# Side chains at an antibody interface with a DUF2188 protein

The target was a DUF2188 domain-containing protein from Bradyrhizobium: MMQQYRAYLVGENGVFRSAEAFEAPSDSSALAFAKQFTRLGKVEVWQLGRKVAVLESEQSRPPEPSRPTLTRQ

The starting binder was an antibody Fv: VH: EVQLVQSGAEVKKPGSSVKVSCKASGGTFRDSRISWVRQAPGQGLEWMGVIVVIYEVKDYAQKFQGRVTITADESTSTAYMELSSLRSEDTAVYYCARGDYDDYDYSFLYWGQGTLVTVSS VL: NFMLTQPHSVSESPGKTVTISCTRSSGSITDRDVQWYQQRPGSAPTTVIYRNNERLSGVPDRFSGSIDSSSNSASLTISGLKTEDEADYYCQSGEFFKSYAVFGGGTKLTVL

The two are predicted to dock like this:
């Protein structure tokens, strides 16, 4: 039940700067995954001709703390 | 500690399929991003595709699109890679590698031991 | 798409320092963090550096990573070389808005 999605990075002027195609089982899974790209800007998630959602840019938010150091267990 | 143990070596004929398993222990399997990487004899590393287990999101390298299927079974903490329509140039060691689902840099922190797949006529 | 270019081979004497470069052909080396993997002959790769300069637990502190934005490259530096460091080394990165990973062509380190 995997479906094809596209995430588009929206640039200034509203023009798509880049796209990422991926498979997900549902809209909710697709949106959870696509949220990672909002650090680059505004992201639109589509399935064929259907706009699933517009995810607002995280770049307009305060800077995030440094990522924690990964440790081999 | 995170460990990845892969299934044993396989010898296959051209046109057949192979399915390699990658059993994880340690950590939380649901939080895994499992990638598959292959290495032909004397060659470098080649990324094939990925599954992000918690979201069940998959992506494949264009070169393998249509021939590769990556799956995961949470109940056994095992990822699988199936490659169909095998050719002699698919002879390689196949590795699974794990990162975390929220690692946006797609690090391969832990590697399986590799599975040799030999395709010969 | 972009490539990561590494020297094919490097060699240096025990106790000395070697630097292995990883140059990105298009886009910025800072788009995504760079990882480094060590592969001894007949063995699976193991992770040495992640997030540009972080050592995985158990990796000696004589291994270090760095980024040079002006040359669009990353480097792995190994000081106090030991014969056990003789291996192939791969850098890996990607484009920030893409799911795939890109590996460098690999560098064979010989310790003479």

Heavy- and light-chain residues carry the prefixes H: and L:, numbered sequentially along each chain; target residues have no prefix. Every structure and outcome here was computed, not measured.

The site included strands around Leu9 and Phe22, a helix spanning Ser29 to Leu40, and a tail from Arg67 onward. CDR-H2 and CDR-L3 met the strands and helix, CDR-H3 reached the helix and tail, and CDR-L2 lay along the tail. Each mutant was made from, and compared with, the current lead.

## CDR-H3 and CDR-L3 across the site

The first mutant changed H:Ser107, which had no stable target contact, to Ile. Predicted binding was stronger, and it became the current lead. The isoleucine rested against Leu70, probably giving that hydrophobic side chain cover that a small, polar serine could not.

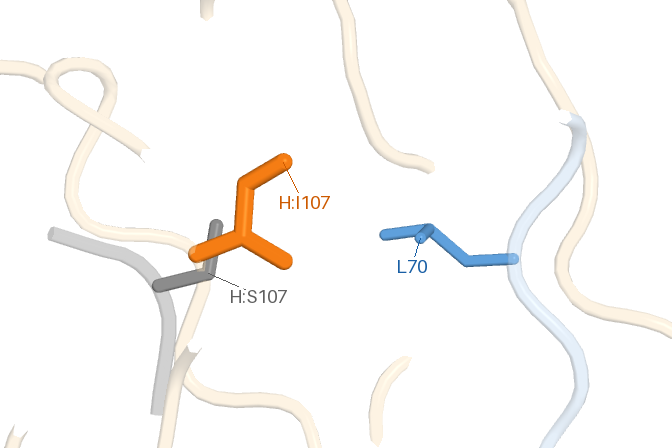
H:Ser107 to Ile near Leu70, with the old side chain gray, the new one orange and target residues blue. Throughout, dashed lines are the polar contacts of just the one model drawn; the text counts only contacts that most of the models share.

L:Phe97 was changed to Trp. The phenylalanine nestled among Ala7, Tyr8, Leu9, Ser18, Ala19 and Glu20 on the strands and Phe37 and Leu40 on the helix. This mutant scored far below the current lead and could not be placed reliably on the target. The larger indole may not have fitted this mostly nonpolar pocket.

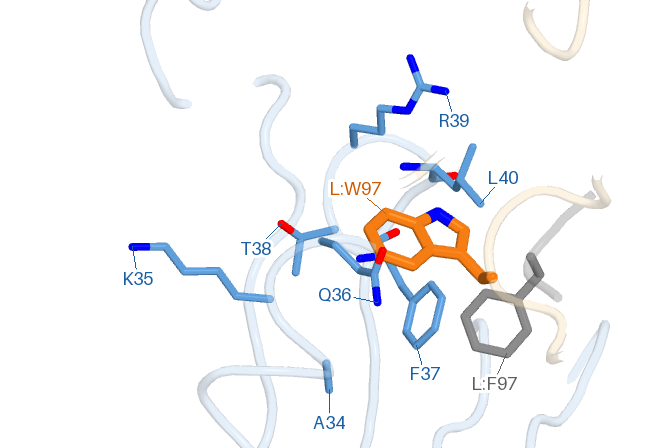
L:Phe97 to Trp, overlaid on the earlier pose beside Ala34 through Leu40.

The next mutant combined H:Tyr104 to Phe, H:Ile107 to Val and H:Leu109 to Asp. In the current lead, the tyrosine touched Arg39, and the other two touched Leu70. The modelled interaction got stronger, and all three were carried forward. H:Phe104 reached Leu40 as well as Arg39, while H:Val107 and H:Asp109 stayed against Leu70. Losing the hydroxyl may have suited the ring to Leu40, but no single substitution could be credited.

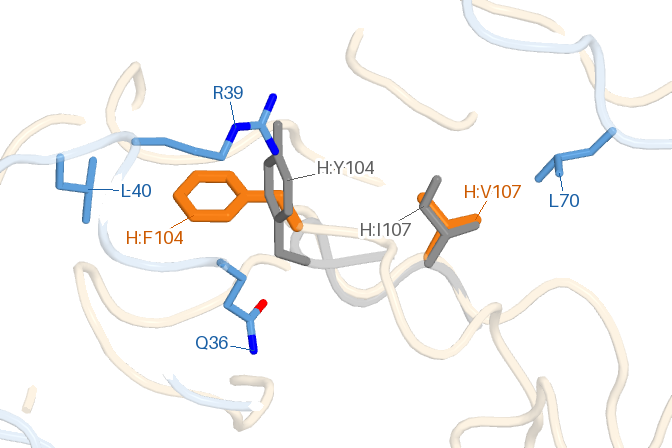
H:Tyr104 to Phe and H:Ile107 to Val, with Gln36, Arg39, Leu40 and Leu70.

H:Asp105, which formed a salt bridge with Arg67, was changed to Pro. Predicted binding was much weaker. The proline made no lasting contact, H:Phe104 moved from Arg39 and Leu40 to Phe37, and L:Phe97 picked up Val43. Besides removing a charge, proline restricts the backbone and may have reshaped the loop.

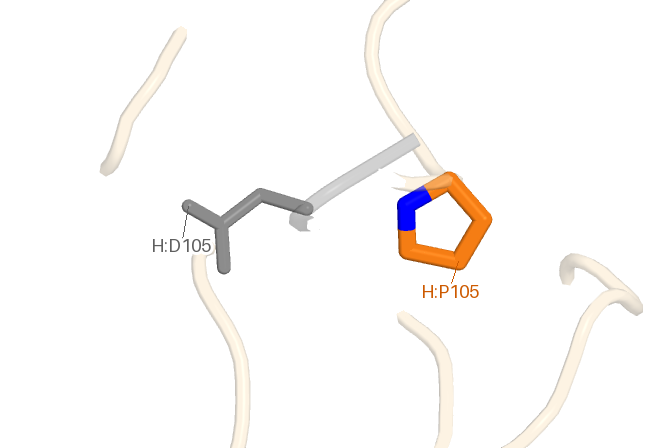
H:Asp105 to Pro, with the old binder overlaid on the new pose.

L:Phe97, in its pocket between strands and helix, was next changed to Ile. The mutant scored about level with the current lead and was not adopted. Isoleucine kept Ala7, Leu9, Ser18, Ala19 and Phe37 but lost Tyr8, Glu20 and Leu40. A smaller hydrophobic side chain apparently filled enough of the pocket.

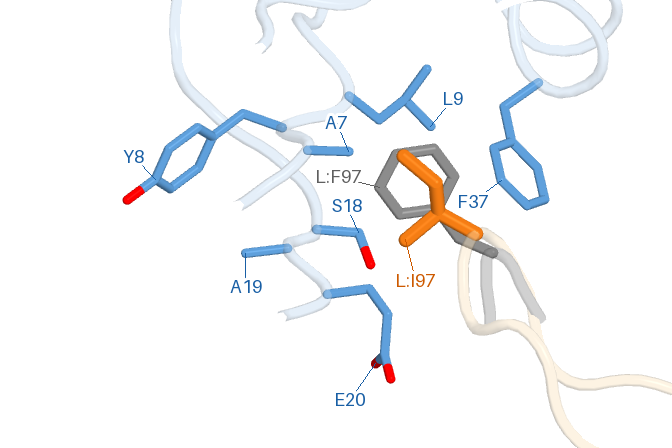
L:Phe97 to Ile among Ala7 to Leu9, Ser18 to Glu20, and Phe37.

H:Tyr106 to Thr replaced a residue with no persistent target contact at this stage. Predicted binding was essentially unchanged, and tyrosine stayed. Threonine found no partner either, and Arg67 lost its salt bridges to H:Asp105 and L:Asp33. Those bridges thus seemed dispensable, suggesting that the cost of H:Pro105 went beyond losing one.

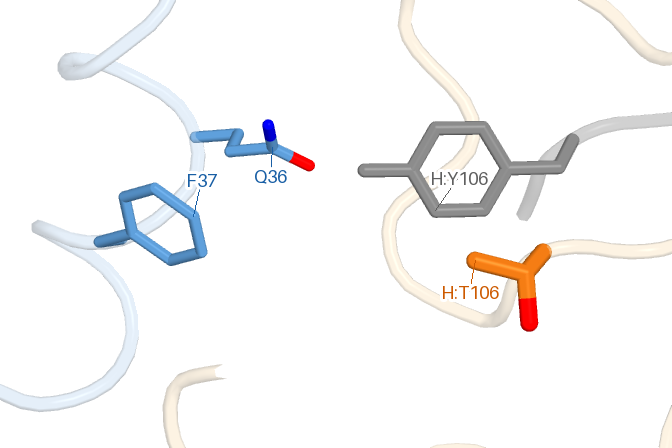
H:Tyr106 to Thr near Gln36 and Phe37.

Changing H:Asp109, which lay against Leu70, to Ile made the modelled interaction weaker. Isoleucine still touched Leu70, but H:Tyr55 lost its backbone hydrogen bond to Ser29, and both H:Phe104 and L:Phe97 lost Leu40. A seemingly good hydrophobic match may have shifted the wider interface.

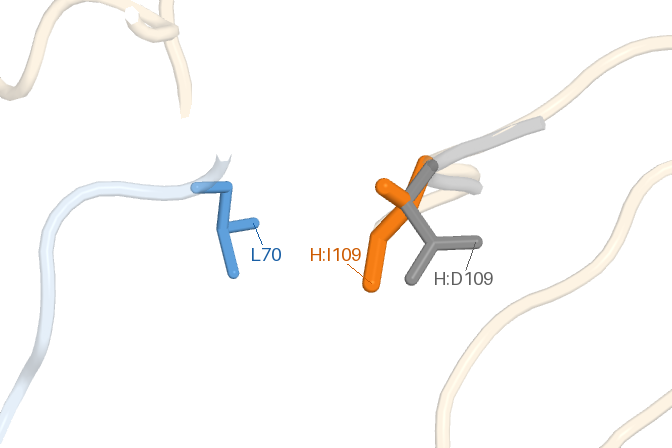
H:Asp109 to Ile beside Leu70.

Another mutant changed L:Phe97, seated against Leu9, Phe37 and their neighbours, to His. It scored far below the current lead, with no dependable binding pose. Since isoleucine was tolerated, histidine's polarity was a likelier cause than its smaller size.

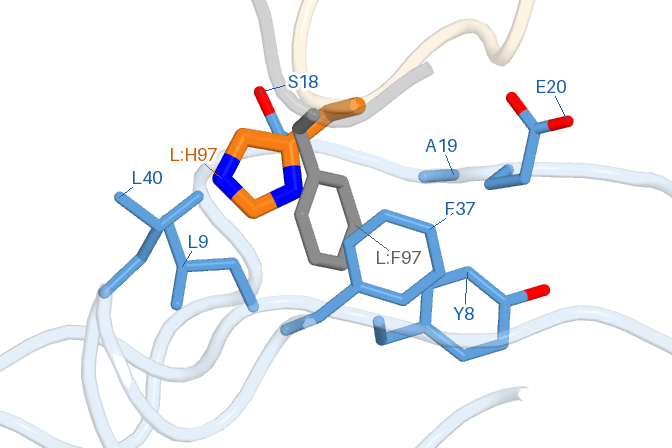
L:Phe97 to His, overlaid on the earlier pose near Tyr8, Leu9, Phe37 and Leu40.

L:Lys98, then in contact with Glu20, was changed to Tyr. Predicted binding was far weaker, and the placement of the binder became uncertain. A flexible, positive side chain plausibly suited this acidic neighbour better than a bulky neutral ring.

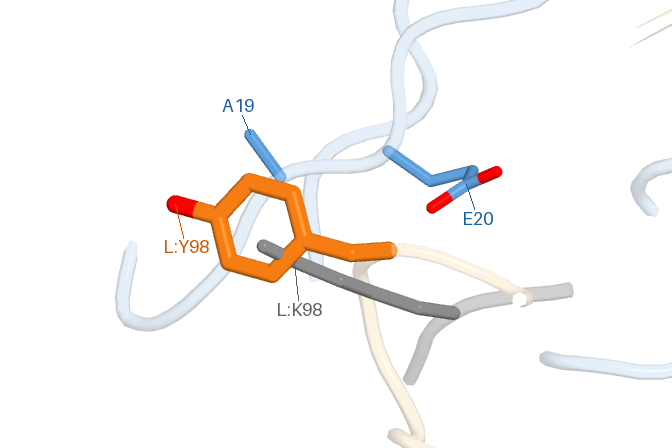
L:Lys98 to Tyr, overlaid on the earlier pose beside Ala19 and Glu20.

## CDR-H2, CDR-L2 and neighbouring loops

H:Tyr55 to Pro came together with L:Leu56 to Gly and L:Ser57 to Gly. The tyrosine made a backbone hydrogen bond to Ser29 and touched Ala32 and Phe33; the leucine lay against Leu70 and Arg72, which the serine only grazed. The modelled interaction got much weaker, and no reliable pose emerged. Proline could have disturbed the hydrogen bond, while the glycines removed side chains facing the tail.

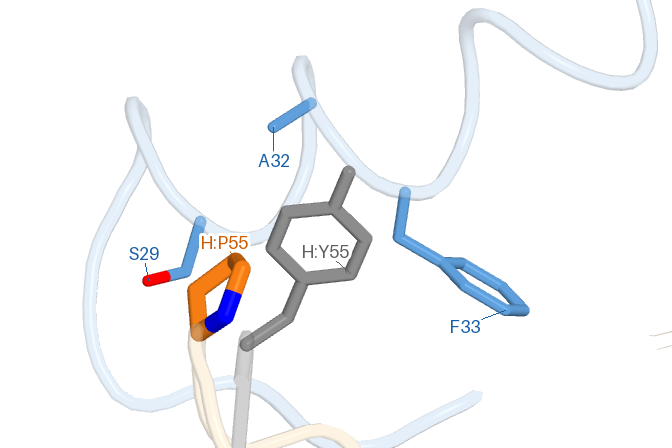
H:Tyr55 to Pro, overlaid on the earlier pose with Ser29, Ala32 and Phe33.

H:Val57, which touched Phe22 and Phe33, was changed to Ala. This mutant scored above the current lead and replaced it. Alanine kept only Phe33, while H:Asp59 took up Phe22. H:Tyr55 shifted its packing from Phe33 to Ser29, and H:Phe104 moved from Arg39 and Leu40 to Lys35. The smaller side chain probably let the binder settle differently against the helix.

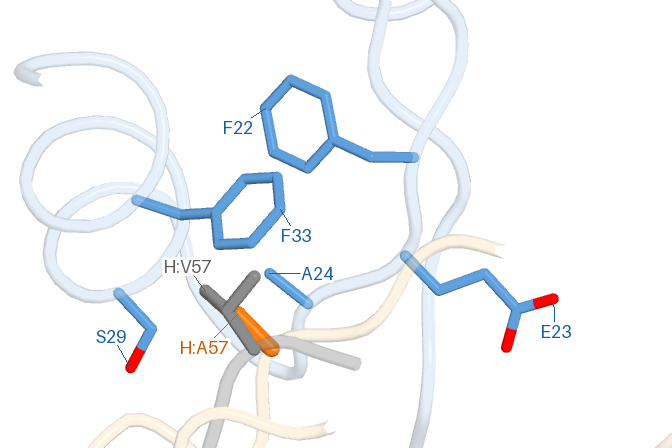
H:Val57 to Ala with Phe22, Glu23, Ala24, Ser29 and Phe33.

Next came H:Tyr106 to Val, L:Leu56 to Phe and L:Ser57 to Thr. The tyrosine now hydrogen-bonded to Gln36, while the leucine touched Arg72 and the serine Gln73. Predicted binding was weaker. L:Phe56 spread over Leu70 to Arg72, and L:Thr57 touched Thr71 and bonded to the Leu70 backbone, but H:Val106 left Gln36 to H:Arg33. Added tail contacts apparently did not offset changes at the helix.

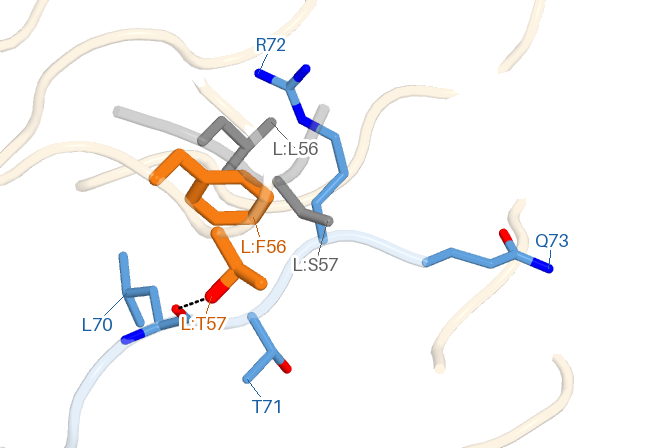
L:Leu56 to Phe and L:Ser57 to Thr along Leu70 to Gln73.

H:Tyr55 to Glu was combined with H:Tyr106 to Ser and H:Tyr110 to Val. The first tyrosine met Ser29 and Ala32, the second bonded to Gln36, and the third had no regular target partner. The mutant scored far below the current lead. Glutamate preserved its position's contacts, the serine and valine held none, and H:Phe104 slid from Lys35 to Phe37. The new charge or altered CDR-H3 support could have contributed; the effects were inseparable.

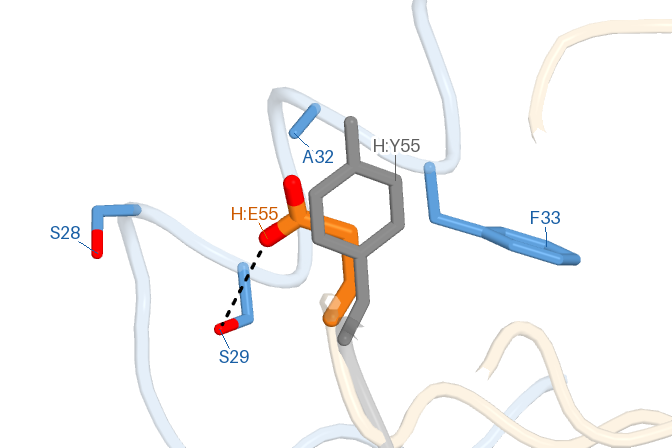
H:Tyr55 to Glu with Ser28, Ser29, Ala32 and Phe33.

A light-chain mutant carried L:Tyr50 to Phe, L:Glu54 to Lys and L:Tyr100 to Ser. The framework residue L:Tyr50 touched Leu70, L:Glu54 had no firm contact, and L:Tyr100 lay against Glu20 and Phe37. The modelled interaction got weaker. L:Phe50 kept Leu70, neither L:Lys54 nor L:Ser100 engaged the target, and L:Arg32 came near the similarly charged Arg39. Loss of the L:Tyr100 ring was a plausible cause, though never tested alone.

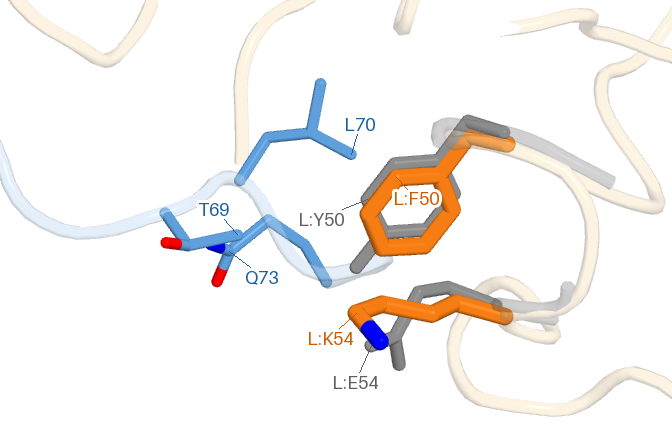
L:Tyr50 to Phe and L:Glu54 to Lys near Thr69, Leu70 and Gln73.

## The heavy chain along the helix

H:Asp103, which only brushed Arg67, was changed to His. Predicted binding was far weaker, with no trustworthy pose. So slight a contact did not explain this, although the aspartate may have shaped the loop or complemented nearby arginines.

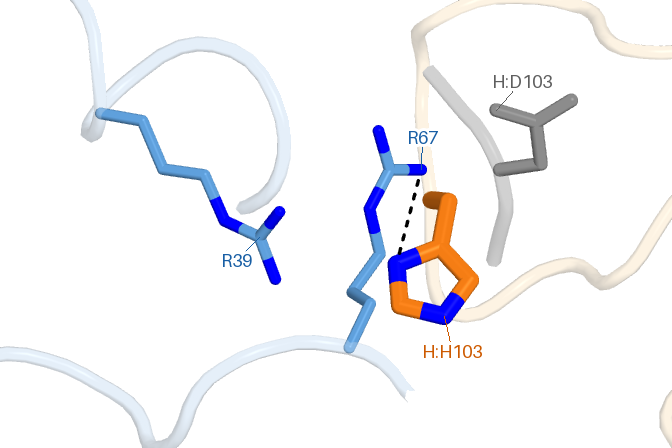
H:Asp103 to His, overlaid on the earlier pose with Arg39 and Arg67.

H:Tyr106, the hydrogen-bond partner of Gln36, was changed to Gly. The mutant scored below the current lead. Glycine made no stable contact, H:Arg33 took over Gln36, and H:Phe104 left Lys35 for Phe37 and Arg39. Since threonine had been tolerated earlier, either tyrosine mattered only once it reached Gln36, or glycine perhaps made the loop too flexible.

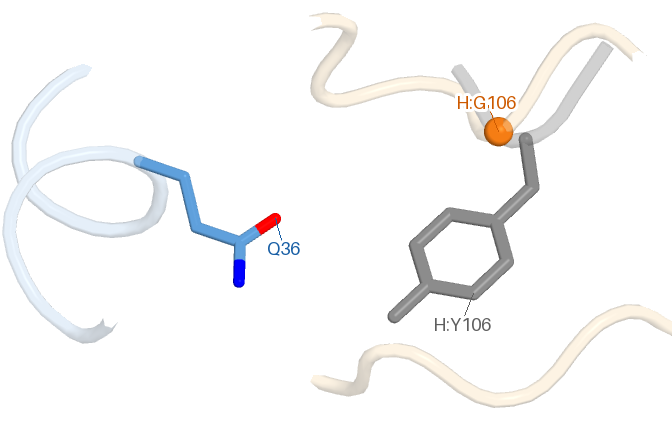
H:Tyr106 to Gly beside Gln36.

H:Tyr55 to Pro was then made alone, replacing the residue that touched Ser29 and Ala32 and made a backbone hydrogen bond to Ser29. The modelled interaction got much weaker, and the binder had no well-defined placement. Proline was therefore damaging without the light-chain glycines. Its ring constrains the backbone and removes the amide hydrogen, which likely disrupted this contact.

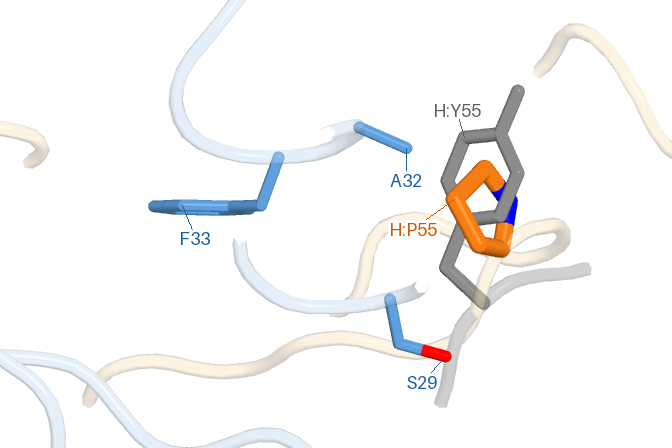
H:Tyr55 to Pro, overlaid on the earlier pose near Ser29, Ala32 and Phe33.

## The whole interface

The best design overall was the lead established by H:Val57 to Ala: VH: EVQLVQSGAEVKKPGSSVKVSCKASGGTFRDSRISWVRQAPGQGLEWMGVIVVIYEAKDYAQKFQGRVTITADESTSTAYMELSSLRSEDTAVYYCARGDYDDFDYVFDYWGQGTLVTVSS VL: NFMLTQPHSVSESPGKTVTISCTRSSGSITDRDVQWYQQRPGSAPTTVIYRNNERLSGVPDRFSGSIDSSSNSASLTISGLKTEDEADYYCQSGEFFKSYAVFGGGTKLTVL

It also carried H:Tyr104 to Phe, H:Ser107 to Val and H:Leu109 to Asp relative to the start, and scored far above that design. Its interface was predicted with moderate confidence. In this model H:Asp105 paired with Arg39, and H:Val107 and H:Asp109 no longer held steady contact with Leu70.

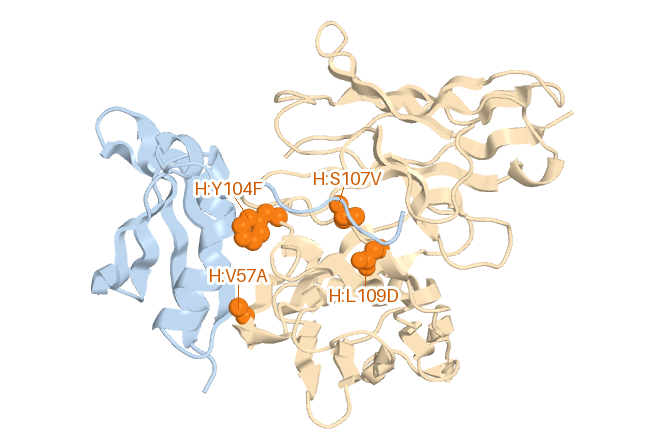
The final complex, with the target pale blue, the binder pale orange and side chains that differ from the start as orange spheres.

The predictions favored a medium-sized hydrophobic residue, Phe or Ile, at L:97, with L:Lys98 and, less certainly, L:Tyr100 near Glu20. Along the helix they favored the H:Tyr55 backbone bond to Ser29, a small H:Ala57 against Phe33, and H:Tyr106 within reach of Gln36. CDR-H3 fared best with aspartates at H:103, H:105 and H:109, while H:Phe104 and H:Val107 were supported only as part of a combination. The predictions argued against Trp or His at L:97, Tyr at L:98, His at H:103, Gly at H:106, Ile at H:109, and proline at H:55 or H:105.